# Side-chain changes in a nanobody against a Negativicutes 3D domain-containing protein

Target sequence: MKQILKHGIMMAVFFQLLNCSAYTHTGNPTASGVYPTEGMAASDHLPFGSVVTLPDGRELVVTDRFGGGYSDRLDIFMDSVSDCWEFGRQWLKCRVVTPNA

Starting nanobody (VHH), numbered sequentially along the chain: QVKLEESGGGSVQTGGSLRLTCAASGRTSSIYMDGWFRQAPGKEREFVSGINRRNGDTGYADSVKGRFTISRDNAKNTVDLQMNSLKPEDTAIYYCAARPKLSGIPDLLGELYWGQGTQVTVSS

The two are predicted to dock like this:
């Protein structure tokens, strides 16, 4: 685990193997209070504002929870029904940047 | 639990039509998306079509756009796939799937519910 200073805040940087899935519009705002858009994700173990980078370079900001208490899952918001179903569920080695407690 | 049961499969000639139905029973209130998948011999299961129960949005694989239509009947708790202009390459076992919300009942093996599959055969 590597620590860096960004905008005056100590940040933890690490890789984590995450079981990634996708979700789409439920009609509700995210757990952090904003409505979901592309580039957002749900995590039960990462603080809001954490940035998760997928192997393909996509950066996602954690804004939501999905309930269940998993420490190794990420649910990626996607606007499209097709994109959600075609993504399915896959293990991905992700780069995580999160505020250090 | 949720049980999914497909019907409507069968054999047709190229250019024909079939309508598949997926009936859901059990604790279906947690389900927010329905989908259809298919698997041809020797190939991986692939996405065909999906529908969001909450807002009605639909999606289709490129290979079926304009030929297949997904719809849902809330009163019957069924999801249909109308398949028109069928081709031999549409031959496969078709499975319906249901996706519950991730919140609620944790089930590591069964986050998706699957039907048993129904055979569709399109002859030239």
């Amino acid at each position: 685990m590597k620590q860096i200073l960004k905008h005056g805040i100590m940040m933890a940087v690490f890789f984590q193997l995450l079981n990634c899935s996708a979700y789409t519009h439920t009609g509700n705002p995210t757990a952090s209070g904003v409505y979901p858009t592309e580039g957002m994700a749900a995590s039960d173990h990462l603080p809001f504002g954490s940035v998760v980078t997928l192997p393909d370079g996509r950066e996602l900001v954690v804004t939501d929870r999905f309930g269940g208490g998993y420490s190794d899952r990420l649910d990626i918001f996607m606007d499209s029904v097709s994109d959600c179903w075609e993504f399915g569920r896959q293990w991905l080695k992700c780069r995580v940047v999160t505020p250090n407690a | 639990q949720v049980k999914l049961e497909e019907s409507g499969g069968g054999s047709v000639q190229t250019g024909g039509s079939l309508r598949l139905t997926c009936a859901a029973s059990g604790r279906t209130s947690s389900i927010y998306m329905d989908g259809w998948f298919r698997q041809a011999p020797g190939k991986e299961r692939e996405f065909v079509s999906g529908i969001n129960r909450r807002n009605g949005d639909t999606g289709y694989a490129d290979s079926v756009k304009g030929r297949f239509t997904i719809s849902r009947d809330n009163a019957k708790n069924t999801v249909d796939l109308q398949m028109n202009s069928l081709k031999p390459e549409d031959t496969a076992i078709y499975y319906c799937a249901a996706r519950p919300k991730l919140s609620g009942i944790p089930d590591l093996l069964g986050e998706l519910y699957w039907g048993q599959g129904t055979q569709v055969t399109v002859s030239s």

All structures and outcomes were computed rather than measured, with effects on binding inferred from how the predicted interfaces scored.

## Design 1: Ser103→Arg

Changing Ser103→Arg in CDR3 left the modelled interface about level with the starting design. Serine had made a backbone-to-backbone hydrogen bond with target Phe66. Arginine instead packed against Phe66, hydrogen-bonded to the target's Pro29 backbone and formed a salt bridge with its Asp64. Gains and losses may have cancelled, and the starting sequence remained the working design.

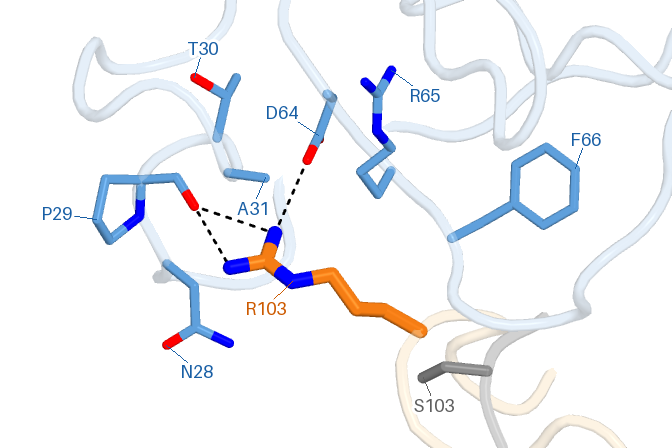
Ser103→Arg near target Pro29, Asp64 and Phe66, with the old side chain gray, the new one orange and target residues blue. These views use one predicted model apiece and draw its polar contacts as dashes; the text follows the consensus of the predictions, so the two can differ.

## Design 2: Pro106→Arg

Pro106→Arg, also in CDR3, scored below the working design and was dropped. Proline had only grazed target Tyr70, whereas the arginine's backbone hydrogen-bonded to it. That bond does not explain the decline, although losing proline's rigid ring may have loosened the loop.

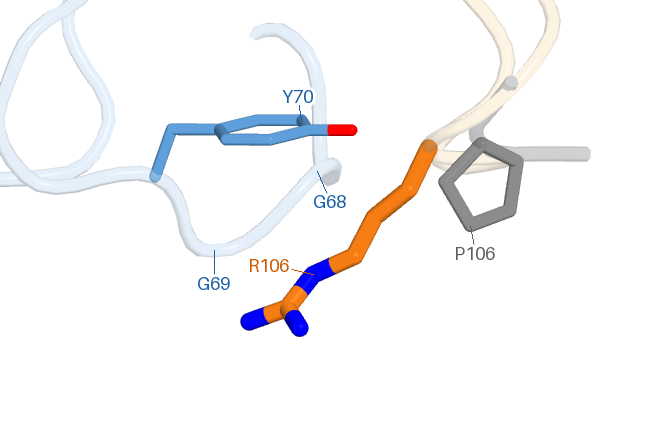
Pro106→Arg beside target Gly68, Gly69 and Tyr70.

## Design 3: Asn52→Ser

The CDR2 change Asn52→Ser gave a far poorer predicted binder and was discarded. The asparagine had hydrogen-bonded to the backbone of His25 in a target loop. With serine, the nanobody could not be placed reliably, perhaps because the shorter side chain could not reach that backbone.

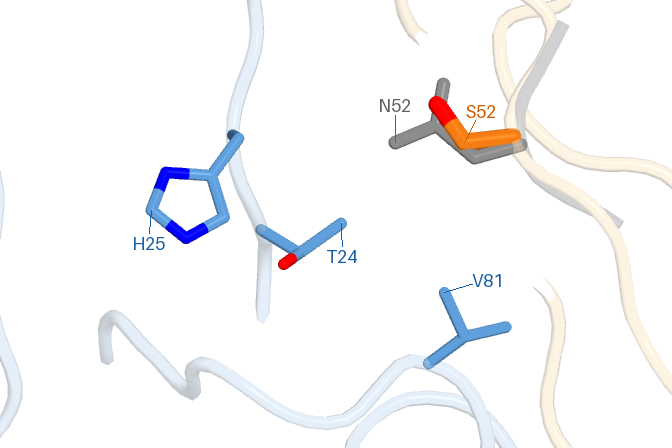
Asn52→Ser near target Thr24, His25 and Val81.

## Design 4: Asp34→Met

Asp34→Met in CDR1 scored much like the working design and was not adopted. The backbone of Asp34 had hydrogen-bonded to Trp85 on a target helix, which methionine merely brushed. Neither that bond nor the negative charge appeared essential here.

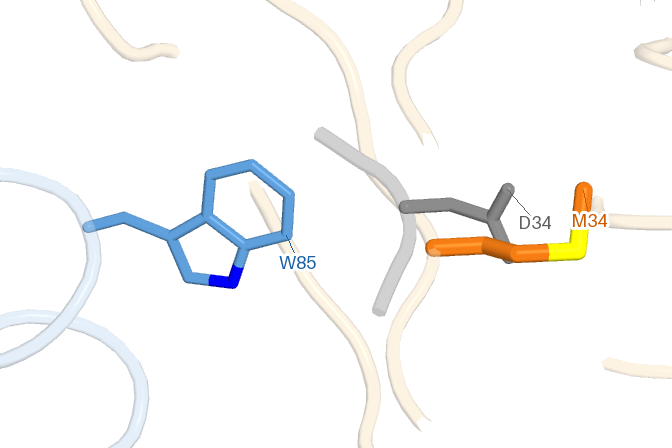
Asp34→Met beside target Trp85.

## Design 5: Gly59→Pro

With Gly59→Pro in CDR2, the modelled interface deteriorated sharply, so glycine was retained. It had lain in faint contact with Val81 and Ser82 of the target helix, whereas the variant had no dependable binding mode. Proline adds bulk and restricts the backbone, and either could have disturbed this approach.

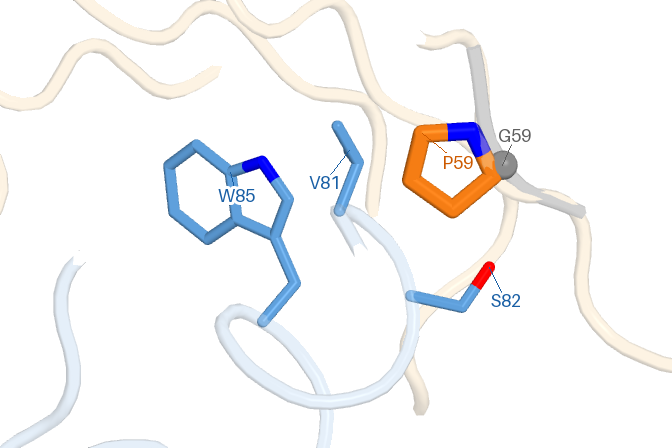
Gly59→Pro laid onto the earlier design's pose, near target Val81, Ser82 and Trp85.

## Design 6: Asn52→Glu

Asn52→Glu scored far below the working design and was set aside. No trustworthy complex emerged once the asparagine bonded to target His25 was replaced. Glutamate is longer, negatively charged and normally unable to donate a hydrogen bond, so it was probably a poor substitute for the amide.

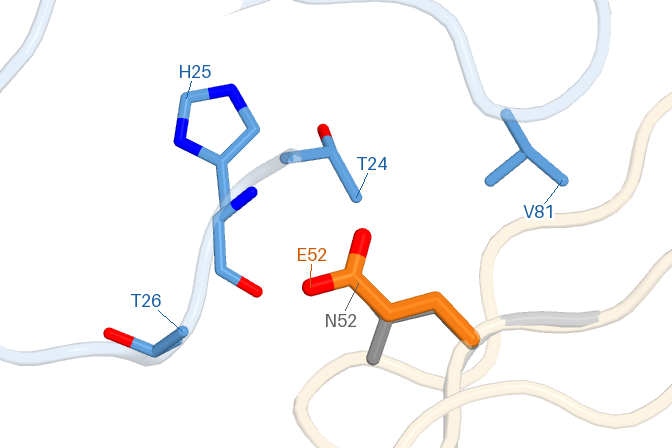
Asn52→Glu laid onto the earlier design's pose, near target Thr24, His25, Thr26 and Val81.

## Design 7: Gly59→Ile

Gly59→Ile produced a much poorer predicted binder and was rejected. Glycine's light contact with target Val81 and Ser82 again gave way to an uncertain placement. Together with the proline result, this suggested that the position needed glycine's small size or backbone freedom.

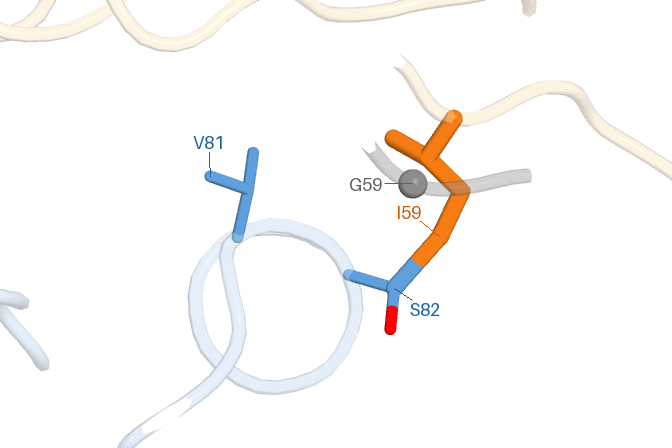
Gly59→Ile beside target Val81 and Ser82.

## Design 8: Asn52→Leu

The modelled interface deteriorated severely with Asn52→Leu, which was not kept. Leucine resembles asparagine in size, but its side chain cannot hydrogen-bond to target His25, and no reliable complex was predicted. The serine, glutamate and leucine results all fitted a need for an amide of just this reach.

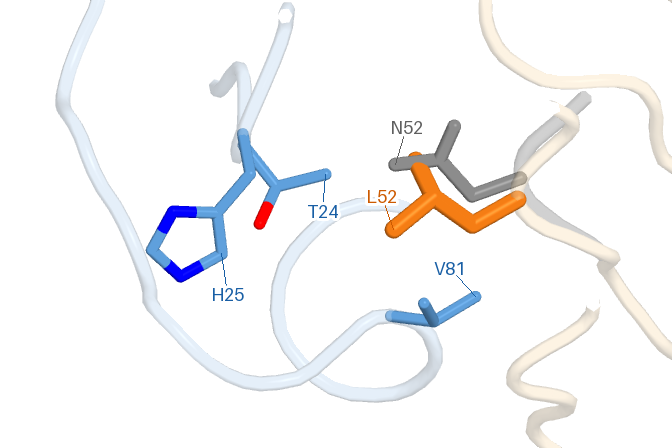
Asn52→Leu near target Thr24, His25 and Val81.

## Design 9: Arg54→Tyr

Arg54→Tyr in CDR2 improved the modelled interface and entered the working design. Arginine had only skimmed target His25 and Thr26, while tyrosine packed against both and against Gly27. Its flat ring probably covered this loop better than a flexible, charged chain. Elsewhere, nanobody Pro106 settled against target Tyr70.

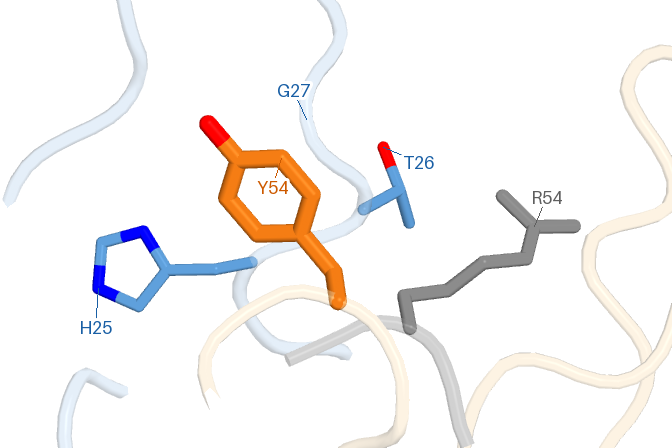
Arg54→Tyr beside target His25, Thr26 and Gly27.

## Design 10: Tyr32→Asn

Tyr32→Asn in CDR1 scored far below the working design, which now carried Tyr54, and was abandoned. Tyr32 had hydrogen-bonded to the backbone of target Thr24 and packed along Thr24, His25 and Thr26. Asparagine kept only marginal contact with them, presumably lacking the ring's reach and surface.

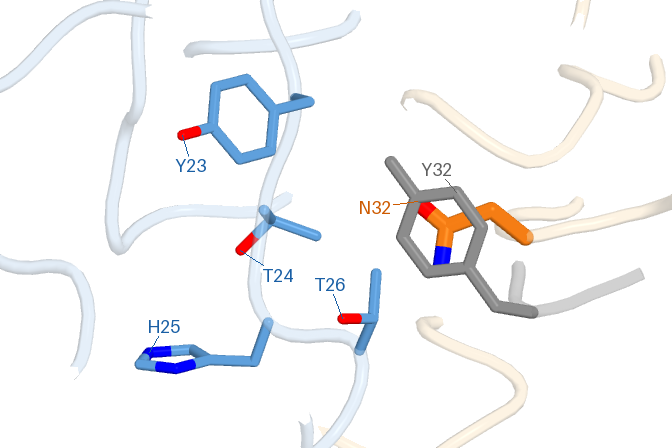
Tyr32→Asn near target Tyr23, Thr24, His25 and Thr26.

## Design 11: Arg99→Lys

The CDR3 change Arg99→Lys yielded a better predicted binder and joined Tyr54 in the working design. Arginine had hydrogen-bonded to the target's Ala22 backbone and packed on its Trp85. Lysine packed on both Cys84 and Trp85 without that bond, and nanobody Pro106 lost its packing on target Tyr70. The slimmer side chain may have fitted better beside the helix while preserving the positive charge.

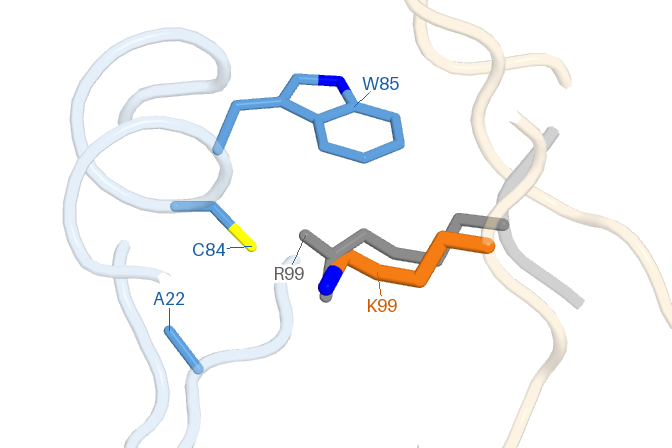
Arg99→Lys near target Ala22, Cys84 and Trp85.

## Design 12: Glu111→Asp

Glu111→Asp in CDR3 made little difference to the modelled interface, and glutamate stayed. Although Glu111 had paired with target Arg73 and Arg89 in the starting complex, it had no consistent contact in the working design. Aspartate restored those salt bridges without benefit, suggesting that they contributed little overall.

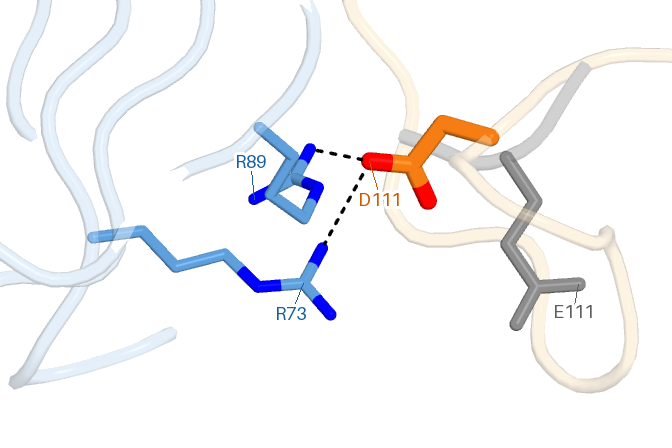
Glu111→Asp beside target Arg73 and Arg89.

## Design 13: Thr58→Trp

Thr58→Trp in CDR2 scored on a par with the working design and was not carried forward. Both residues only grazed target Val81, so the large ring apparently found no additional surface to cover.

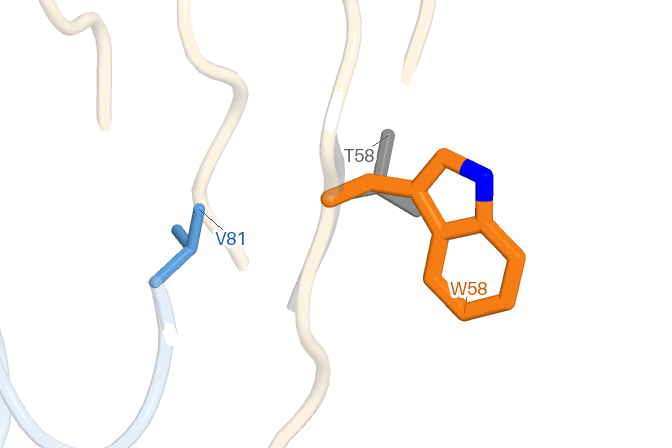
Thr58→Trp beside target Val81.

## Design 14: Asn55→His

A poorer predicted binder resulted from Asn55→His in CDR2, and asparagine was kept. Histidine packed against target His25, which asparagine had scarcely reached. The closer contact did not account for the decline.

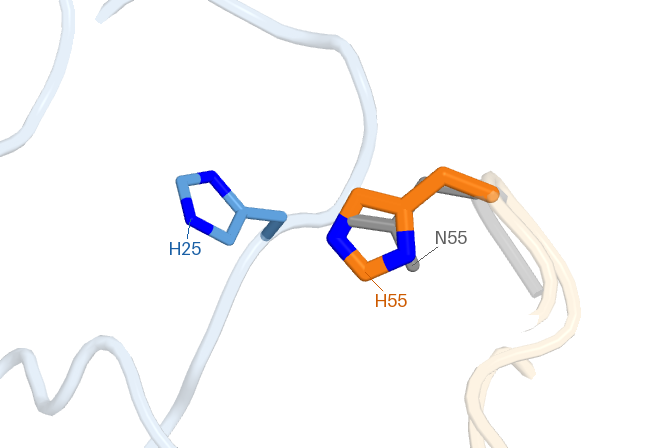
Asn55→His beside target His25.

## Design 15: Tyr32→Thr

Tyr32→Thr scored below the working design and was discarded. Tyrosine's hydrogen bond to target Thr24 and its packing from Thr24 to Thr26 disappeared, leaving threonine without a persistent partner. Nanobody Lys101 also lost its packing on target Thr26. As with asparagine, a small polar side chain seemed unable to replace the ring.

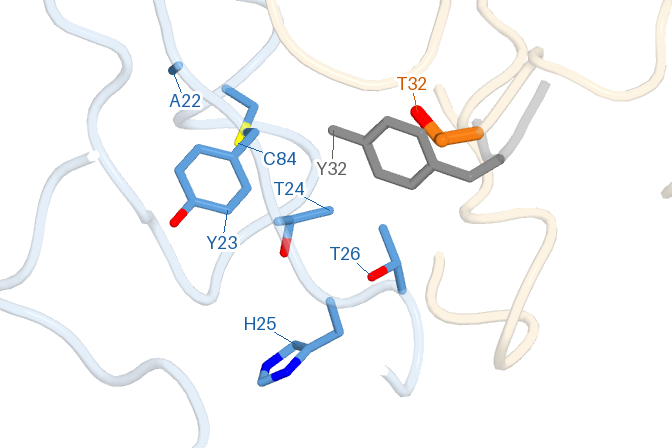
Tyr32→Thr near target Ala22 through Thr26 and Cys84.

## Design 16: Leu112→Ile

The modelled interface was essentially unchanged by Leu112→Ile in CDR3, so leucine remained. Both isomers packed on target Trp85, suggesting that either branching pattern suited an aliphatic side chain of this size.

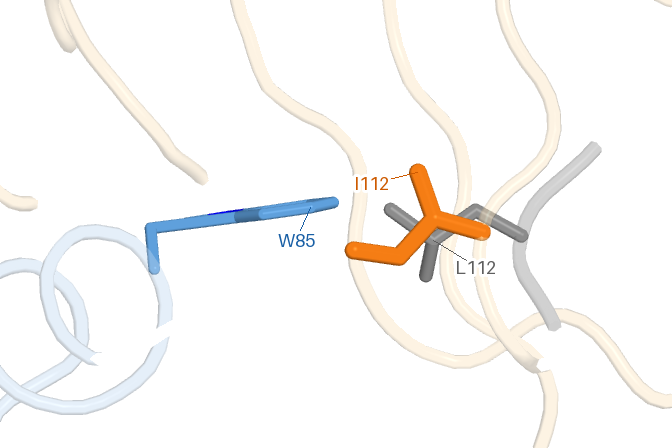
Leu112→Ile beside target Trp85.

## Design 17: Ser103→Arg

Introduced alongside Tyr54 and Lys99, Ser103→Arg scored above the working design and was adopted. Serine by now had only slight contact with target Phe66. Arginine made a backbone-to-backbone hydrogen bond with Phe66 and, on the same target surface, bonded to the Pro29 and Arg65 backbones, packed on Ala31 and Arg65, and formed a salt bridge with Asp64. Nanobody Leu102 and Leu109 also gained packing on target Tyr23 and Gly67, respectively.

This change had been neutral in design 1, where it cost the backbone bond to Phe66. Here it supplied that bond, which may explain the different outcome.

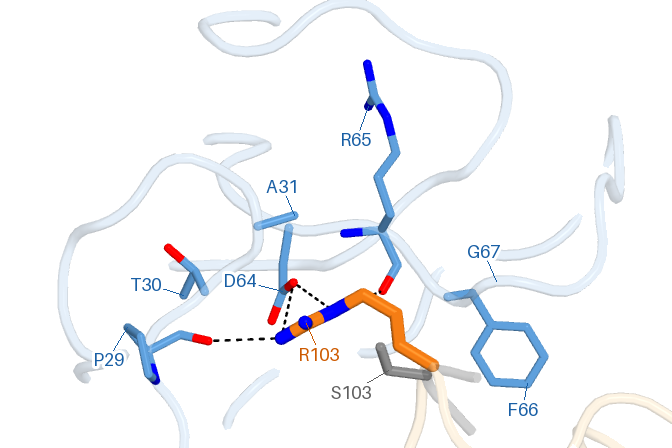
Ser103→Arg near target Pro29, Ala31, Asp64, Arg65 and Phe66.

## Design 18: Leu112→Phe

With Leu112→Phe the modelled interface deteriorated, and the change was dropped. Phenylalanine packed on target Trp85 as leucine had, but other CDR3 contacts shifted. Nanobody Arg103 gained packing on target Phe66, and Glu111 a salt bridge with target Arg89. However, Leu102 lost its packing on target Tyr23, and Arg103 lost both its bond to target Pro29 and its packing on Ala31. The bulkier ring may have displaced the loop.

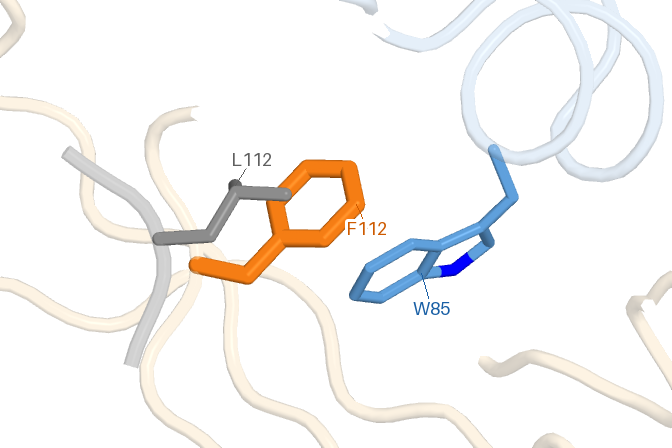
Leu112→Phe beside target Trp85.

## Final design and the target's preferences

Design 17, combining Arg54→Tyr, Arg99→Lys and Ser103→Arg, was the best overall. It scored far above the starting nanobody, and its interface was predicted with confidence.

Final sequence: QVKLEESGGGSVQTGGSLRLTCAASGRTSSIYMDGWFRQAPGKEREFVSGINRYNGDTGYADSVKGRFTISRDNAKNTVDLQMNSLKPEDTAIYYCAAKPKLRGIPDLLGELYWGQGTQVTVSS

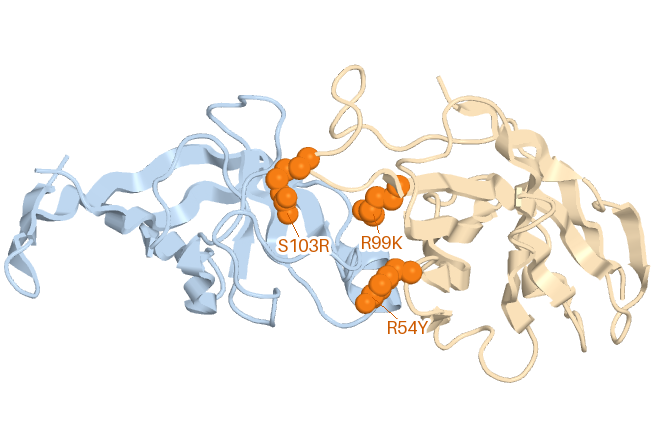
The whole final complex, with the target pale blue, the nanobody pale orange and side chains that differ from the start as orange spheres.

At the target helix, the predictions favored a largely hydrophobic surround for Trp85, supplied by nanobody Met33, Phe37, Phe47, Ala97, Lys99 and Leu112, although only the last two were varied. Lysine was preferred to arginine at 99, and in the final model it also bonded to the target's Ala22 backbone. Position 112 suited leucine or isoleucine, and position 59 glycine.

Along the target loop from Thr24 to Gly27, the predictions favored tyrosine rings at nanobody positions 32 and 54, with Asn52 hydrogen-bonded to the His25 backbone. Around target Pro29 and Asp64 to Phe66, they favored a long, positively charged hydrogen-bond donor, Arg103, once Tyr54 and Lys99 were present.

The predictions weighed against replacing Asn52 or Gly59, small polar residues at 32, phenylalanine at 112, histidine at 55 and arginine at 106. Added bulk at 58, methionine at 34 and restored salt bridges at 111 offered no predicted advantage.